A nanobody against a Bacillota GCN5-related N-acetyltransferase

The surface this nanobody covers is mostly helical, with nonpolar side chains set among polar ones and the edge of a strand alongside. It belongs to a GCN5-related N-acetyltransferase from Bacillota. All structures and binding outcomes here are computer predictions, not measurements.

Target sequence: MKFEYLVEDQKYIPLIATWLHKEFVENFKPGISLENVVQKLYSHKKLEFPITIIAKEGDQCIGTVSLFENDFKGMKVKPWLASLIVDKQHRGTGIGKGLINEITNVALNMGYKKLYLRTEHAAEYYKKLGWLFIDKRTDDSGIETELFSKEIN

Starting nanobody: QVQLQESGGGLVQAGGSLRLSCATSTHLSSLKVMAWFRQAPGKEREFVAVLWIEISYRDYANSVKNRFTISRDNAKNTVYLQMNSLKPEDTAVYYCAASEQYVNGYTESLFDNWGQGTQVTVSS

Structure prediction before any mutation:
Amino acid sequence: MKFEYLVEDQKYIPLIATWLHKEFVENFKPGISLENVVQKLYSHKKLEFPITIIAKEGDQCIGTVSLFENDFKGMKVKPWLASLIVDKQHRGTGIGKGLINEITNVALNMGYKKLYLRTEHAAEYYKKLGWLFIDKRTDDSGIETELFSKEIN
Amino acid sequence: QVQLQESGGGLVQAGGSLRLSCATSTHLSSLKVMAWFRQAPGKEREFVAVLWIEISYRDYANSVKNRFTISRDNAKNTVYLQMNSLKPEDTAVYYCAASEQYVNGYTESLFDNWGQGTQVTVSS
């Protein structure tokens, strides 16, 4: 299993866009097309926000995670872990933890001491990984979410 | 079952050009991904080019990049492979492939629908 920046292997952008659109966009943001997601992924970088890391096994992309400057407008903190997806056939194999570790290292190398996330349905997963619950909030679109942070070292 | 039919193969001199066609039995909009593969004698089938239909994303094998172009004509339900600056090593049977699902990578096992192939021979 190998981790790479998406910007260094952009052939996976169409696939990752289909995952992100299905998981986070299709039912929640009906004005955003698959093509819009593709365009946003092309703007992802290595040394500045937004950043995306992919997990690969051979020539297959098996997971993705991103680092954003902001993922919840109600909090003026950065950076945010977001867009964590593991390929359906590879779930439950530790790939998600591997991606979290890699994006945490990216945040550390950028000089951050704290990492944030929001989740609508995976709060117990992050609690078990040592993330601290901050608050339960509603975003500008009316979506209820739980906010977490983790000290990173 | 989607049916695919290749045409346009033949004999061509090195440095020449050829355009392959792949006609489909269905509207292109019902497909997610179309690709070209090729197989030289004694070798395994290898990826050549891919087109993601909905977003018009294209990619190519390094060996053909900047010489081959994949394109489409929605009105004819046809995908093309324009092959320029042909070399003897491009000699192969060329296969059109299609998937009704998004694919992860470019291996032949990811495609459910295949044409019968068309021979391209490049003479020196």

Residues are numbered sequentially along each chain, without an antibody numbering scheme. In the starting binder's CDR2 loop, Trp52 rests on target Pro14 and Leu15, Ile55 on Pro14, Leu34, Glu35 and Val38, and Tyr57 on Pro14 and Tyr42. In CDR3, Tyr102 meets target Thr18, Asn104 lies against Leu15, Gln60 and Cys61, and Tyr106 meets Lys11. Mutations always refer to the binder. Each trial is made from, and compared with, the best design so far, called the working design.

Trial 1. Y57W, in CDR2, is computed to be strongly favorable. Tyrosine lay against target Pro14 and Tyr42. Tryptophan keeps both, extends to Lys11 and hydrogen-bonds to Tyr42, while the backbone of binder Tyr106 gains a hydrogen bond to target Asp59. The larger ring probably helps by covering more of the helical face while offering a polar NH. Y57W enters the working design.

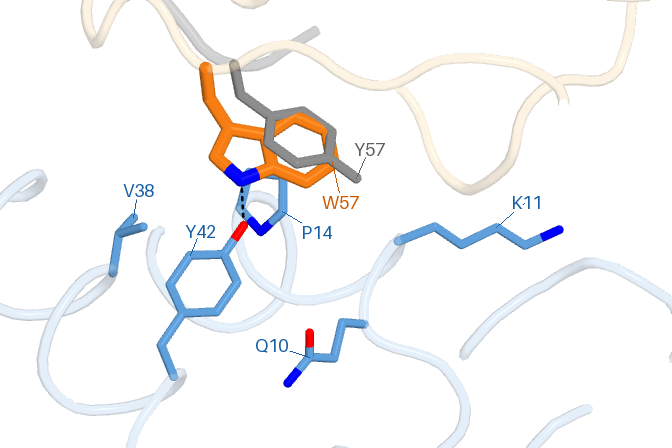
Y57W near target Lys11, Pro14 and Tyr42, with the old side chain in gray, the new one in orange and target residues in blue. Throughout, dashed lines are the polar contacts of just the one model drawn; the discussion ignores those that don't recur across predictions.

Trial 2. L31I+N104L is computed to be very unfavorable. Binder Leu31, in CDR1, had no lasting contact with the target, whereas Asn104 hydrogen-bonded to the backbone of target Cys61. The variant cannot be placed reliably, so there are no new contacts to read. Either mutation could be responsible, since even a residue away from the target may support a loop. The pair is dropped.

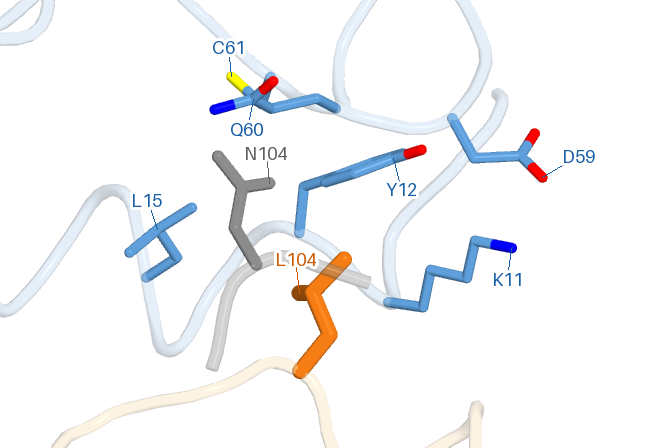
N104L beside target Leu15, Gln60 and Cys61.

Trial 3. For W57Q+G105K, the computed effect is heavily unfavorable. No dependable binding position emerges. Glutamine removes the ring that spanned target Lys11, Pro14 and Tyr42, and lysine adds a long, charged chain where glycine only grazed target Tyr12 and Asp59. Lost coverage and crowding are both plausible causes, and neither mutation is kept.

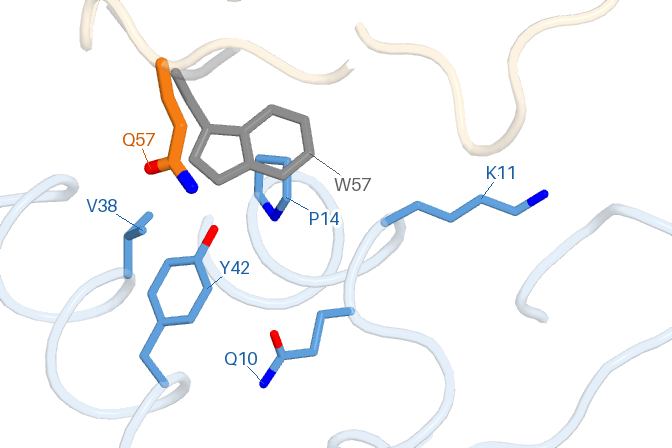
W57Q, overlaid on the earlier design's pose, with target Lys11, Pro14 and Tyr42.

Trial 4. E54D+Y102F is computed to be unfavorable by a wide margin. Binder Glu54 had brushed target Leu34, and Tyr102 lay on Thr18. Shortening the acid and removing the ring's hydroxyl are conservative changes, yet the complex becomes uncertain. The earlier contacts do not explain so large an effect. The working design stays as it is.

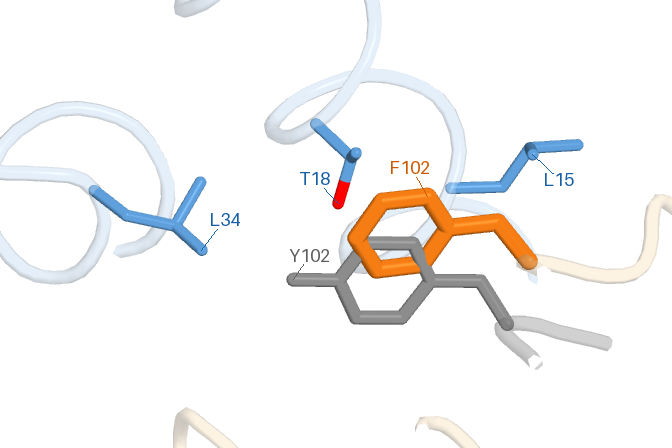
Y102F among target Leu15, Thr18 and Leu34.

Trial 5. Y102P+N104L is computed to be favorable. Proline takes over tyrosine's contact with target Thr18. Leu104 still touches target Leu15 and Gln60, newly reaches Trp19 and Asp87, and holds Cys61 through a hydrogen bond between backbones. Elsewhere, binder Glu54 settles against target Leu34, Leu110 meets Gln60, and Tyr106 trades its bond to target Asp59 for one to the Lys11 backbone. Binder Trp57 loses its packing against Tyr42 but keeps the hydrogen bond. Leucine plausibly suits the nonpolar patch at Leu15 and Trp19, and proline may stiffen CDR3. N104L also appeared in trial 2, so its effect has to be read alongside its partner. Both mutations are carried forward.

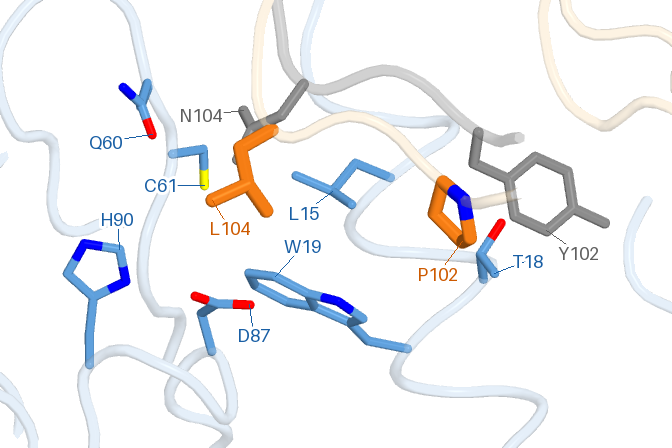
Y102P+N104L with target Leu15, Thr18, Trp19, Gln60, Cys61 and Asp87.

Trial 6. With D59T+Y106E, the design is computed to be much less favorable. The binder's own Asp59, in CDR2, had skimmed target Lys11, and threonine makes no persistent contact. Glu106 forms a salt bridge with Lys11 but lacks tyrosine's bond to that residue's backbone. Meanwhile, binder Leu104 leaves target Leu15, Trp19 and Gln60 for Tyr12 and Asp59. An exposed salt bridge seems poor compensation for displacing the leucine. Both mutations are discarded.

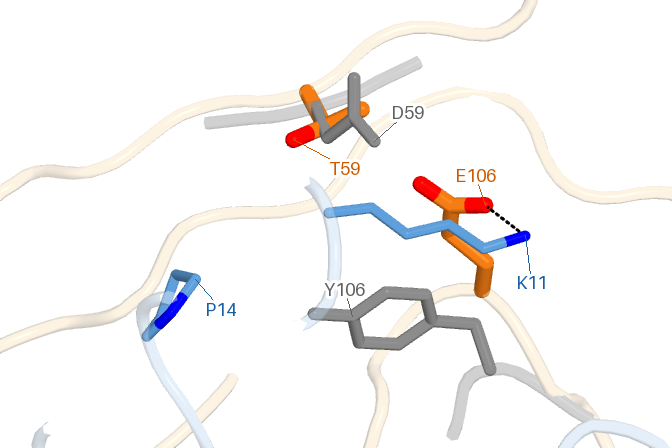
D59T+Y106E next to target Lys11 and Pro14.

Trial 7. W52L+L104F comes out as strongly unfavorable in the computation. The variant has no trustworthy placement. Leucine offers less surface than the tryptophan that covered target Pro14 and Leu15, while phenylalanine may be too bulky between Leu15, Trp19 and Gln60. The two effects cannot be separated, and the working design is unchanged.

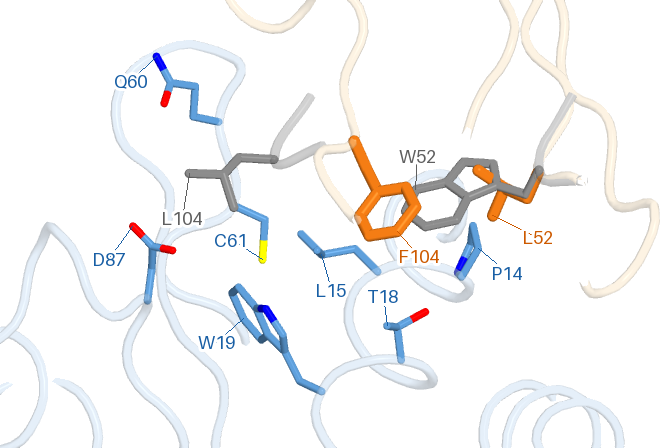
W52L+L104F superimposed on the earlier design's pose, with target Pro14, Leu15, Trp19 and Gln60.

Trial 8. W52F+L104Y is computed to be highly unfavorable. Position 52 stays aromatic over target Pro14 and Leu15, though with a smaller ring, and position 104 brings a ring and hydroxyl to the patch by Trp19. The binding position is again unresolved. Size and shape may matter more than aromatic character at one or both sites. Neither mutation is adopted.

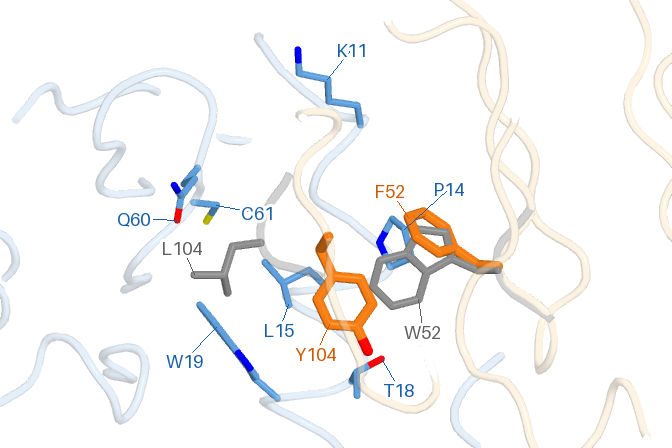
W52F+L104Y set on the earlier design's pose, with target Pro14, Leu15, Trp19 and Cys61.

Trial 9. Q101E+L110N, both in CDR3, is computed to be favorable. Neither glutamine nor glutamate at 101 engages the target steadily. Leu110 simply leaned on target Gln60, whereas asparagine hydrogen-bonds to both Asp59 and Gln60 of the target. A small amide that can donate and accept hydrogen bonds suits this polar edge and is the likelier source of the gain, although an indirect effect of Glu101 remains possible. Both join the working design.

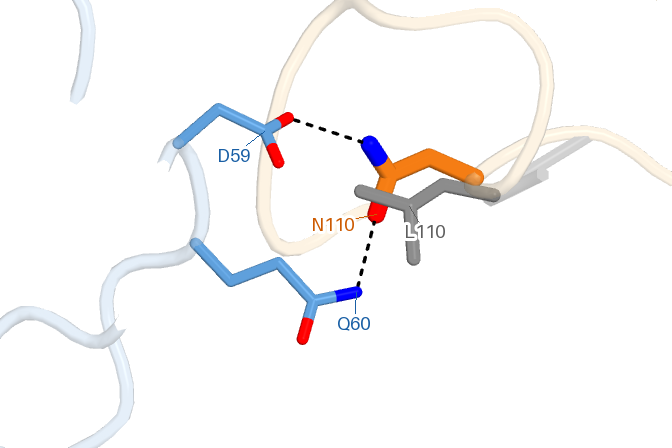
L110N facing target Asp59 and Gln60.

Trial 10. The computed outcome of W57V+L104R is very unfavorable. Valine keeps only target Pro14, giving up Lys11 and the hydrogen bond to Tyr42. Arg104 retains the backbone bond to target Cys61 and forms a salt bridge with Asp87, but loses Trp19. Binder Ile55 gains contact with Pro14. As in trial 6, a new charge pair appears not to make up for lost packing. The pair is set aside.

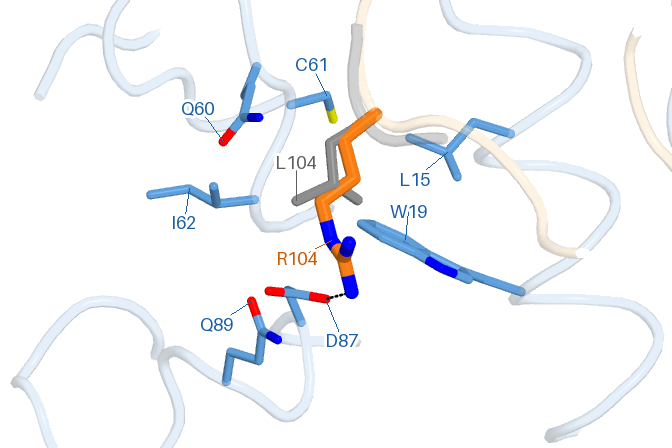
L104R among target Leu15, Trp19, Gln60, Cys61 and Asp87.

Trial 11. L104N, which restores the starting residue, is computed to be sharply unfavorable. Asparagine resumes its original contacts with target Leu15, Gln60 and Cys61, without reaching Trp19 or Asp87. The loop loosens too: binder Tyr106 loses its packing against target Lys11, Thr107 its packing against Asp59, and Asn110 its bond to Gln60, although Ile55 gains Pro14. This single mutation shows that leucine matters in the present loop, probably both filling the patch and positioning its neighbors. Leu104 stays.

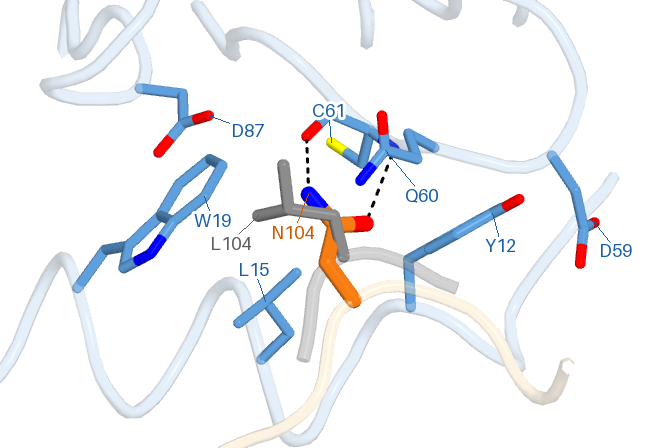
L104N near target Leu15, Trp19, Gln60, Cys61 and Asp87.

Trial 12. G105P is computed to have a large unfavorable effect. Proline presses against target Asp59 and Gln60, where glycine made only glancing contact with Tyr12 and Asp59, and binder Ile55 gains target Pro14 and Val38. However, binder Leu104 shifts toward Tyr12, losing Trp19, Gln60 and its backbone bond to Cys61. Glycine's small size or backbone freedom probably lets the leucine seat itself, and Gly105 is retained.

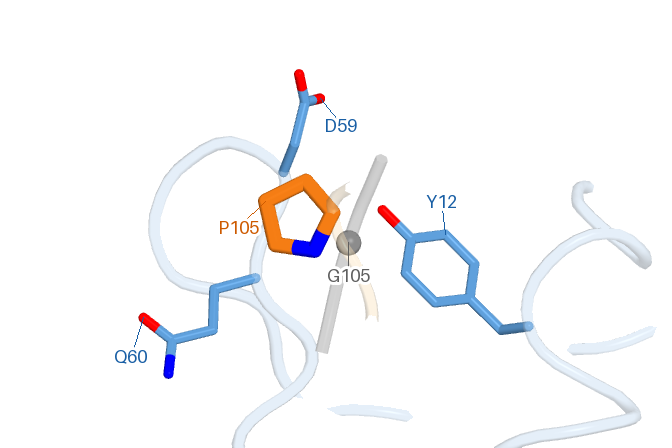
G105P beside target Tyr12, Asp59 and Gln60.

Trial 13. Y106R+N110R is computed to be far less favorable than the working design. The variant finds no convincing position on the target. The mutations replace the tyrosine that held target Lys11 and the asparagine bonded to target Asp59 and Gln60. Arg106 might be repelled by the lysine, and Arg110 may be too long for the polar edge despite the nearby acid. Neither is kept.

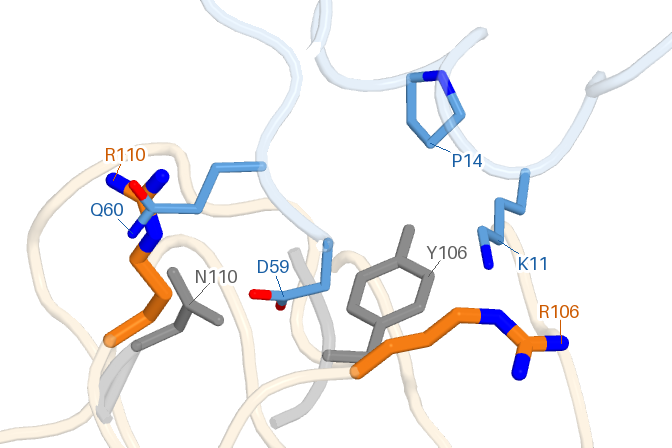
Y106R+N110R laid over the earlier design's pose, with target Lys11, Asp59 and Gln60.

Trial 14. On its own, W52M is computed to be severely unfavorable. Methionine is hydrophobic, but its flexible chain cannot reproduce a broad, flat ring over target Pro14 and Leu15, and the complex is no longer predicted with confidence. This isolates position 52 as important and suggests that losing tryptophan could alone account for trials 7 and 8. Trp52 remains.

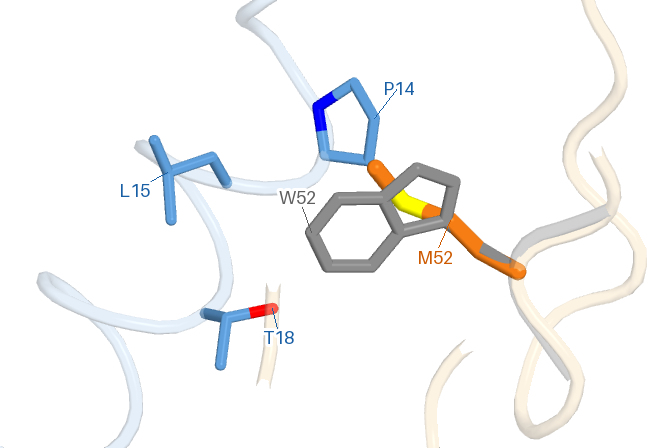
W52M placed on the earlier design's pose, with target Pro14, Leu15 and Thr18.

Trial 15. L104P+Y106F is computed to be unfavorable. Proline keeps target Gln60 and the backbone bond to Cys61 but loses Leu15, Trp19 and Asp87. Phenylalanine still lies along target Lys11, without the hydroxyl to bond to its backbone. Binder Thr107 trades packing against target Asp59 for a hydrogen bond to Gln60, and Ile55 gains Pro14. The losses plausibly explain the decline, though not why it is milder than in trial 11. The working design stands.

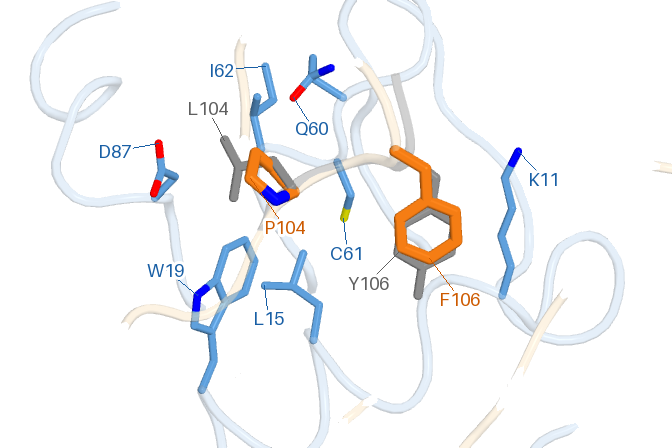
L104P+Y106F with target Lys11, Leu15, Trp19, Gln60 and Cys61.

Trial 16. A strongly unfavorable result is computed for L104G+N110Y. Glycine preserves the backbone bond to target Cys61 but none of leucine's packing. Tyr110 leans on target Gln60 without asparagine's hydrogen bonds. Binder Thr107 also loses its packing against target Asp59, while Ile55 gains Pro14. The Cys61 bond apparently cannot make up for these side-chain losses, and the pair is dropped.

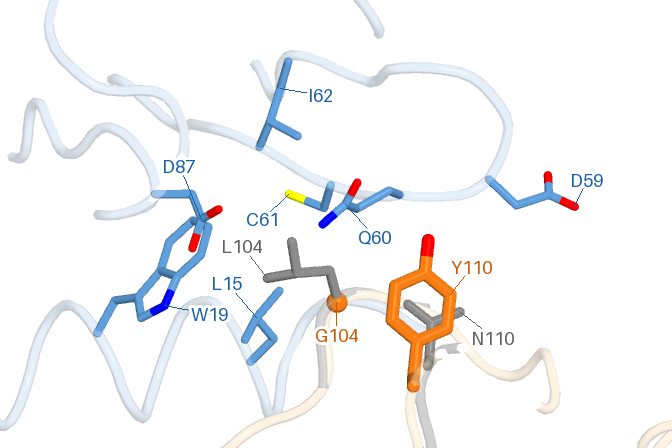
L104G+N110Y by target Leu15, Trp19, Asp59, Gln60 and Cys61.

Trial 17. W52Y+W57L is computed to be deeply unfavorable. Both CDR2 tryptophans around target Pro14 become smaller, and no reliable complex results. Tyrosine probably covers Pro14 and Leu15 less well, and a leucine side chain cannot hydrogen-bond to target Tyr42. Their separate contributions are unknown, and both tryptophans are kept.

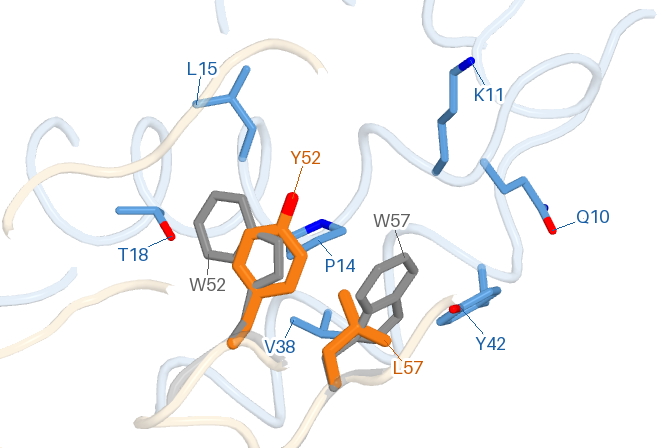
W52Y+W57L overlaid on the earlier design's pose, with target Lys11, Pro14, Leu15 and Tyr42.

Trial 18. For I55R+D59N, the computed change is markedly unfavorable. Binder Ile55 had rested against target Leu34 and Glu35, while binder Asp59 lightly touched Lys11. Arginine could in principle pair with Glu35, but the variant's placement is too uncertain to tell. A long, charged chain may fit poorly by Leu34, or losing the aspartate may matter, as it may have in trial 6. Neither mutation is carried forward.

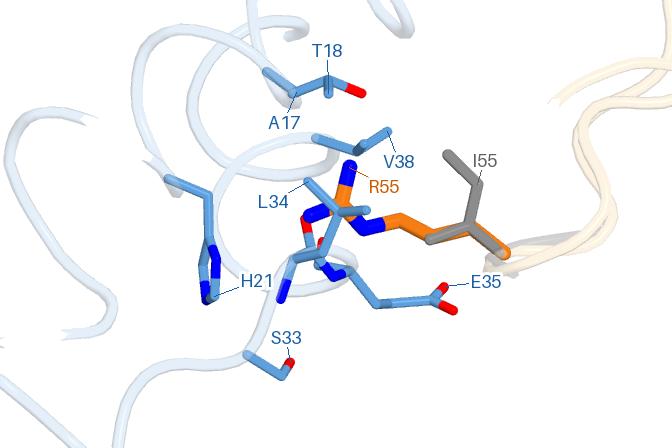
I55R superimposed on the earlier design's pose, with target Leu34, Glu35 and Val38.

The best design overall is the one from trial 9, carrying Y57W+Q101E+Y102P+N104L+L110N. Its interface is modelled with confidence, and its predicted binding is far more favorable than that of the start.

Final nanobody: QVQLQESGGGLVQAGGSLRLSCATSTHLSSLKVMAWFRQAPGKEREFVAVLWIEISWRDYANSVKNRFTISRDNAKNTVYLQMNSLKPEDTAVYYCAASEEPVLGYTESNFDNWGQGTQVTVSS

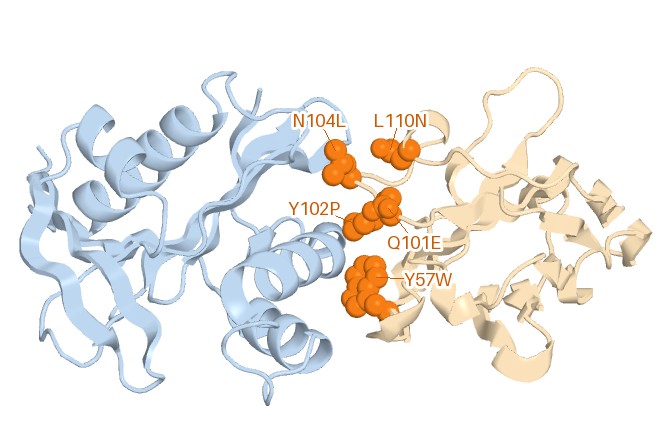
The whole final complex, with the target in pale blue, the binder in pale orange and side chains that differ from the start as orange spheres.

On the target's helical face, the predictions favor broad aromatic rings: binder Trp52 over target Pro14 and Leu15, and Trp57 over Lys11 and Pro14 with a hydrogen bond to Tyr42. Toward the strand, they favor a branched hydrophobic residue, Leu104, that reaches target Leu15 and Trp19 while its backbone bonds to Cys61, followed by a flexible Gly105. Single mutations support each of these four choices.

With evidence only from paired mutations, they also favor binder Tyr106 against target Lys11, a small amide at 110 for target Asp59 and Gln60, Pro102 by Thr18, and Ile55 by Leu34 and Glu35. Binder Glu54 at target Leu34 and Thr107 at target Asp59 complete the interface. The predictions argue against shrinking either tryptophan, replacing Leu104, putting proline at 105, or trading close packing for a salt bridge to target Lys11 or Asp87.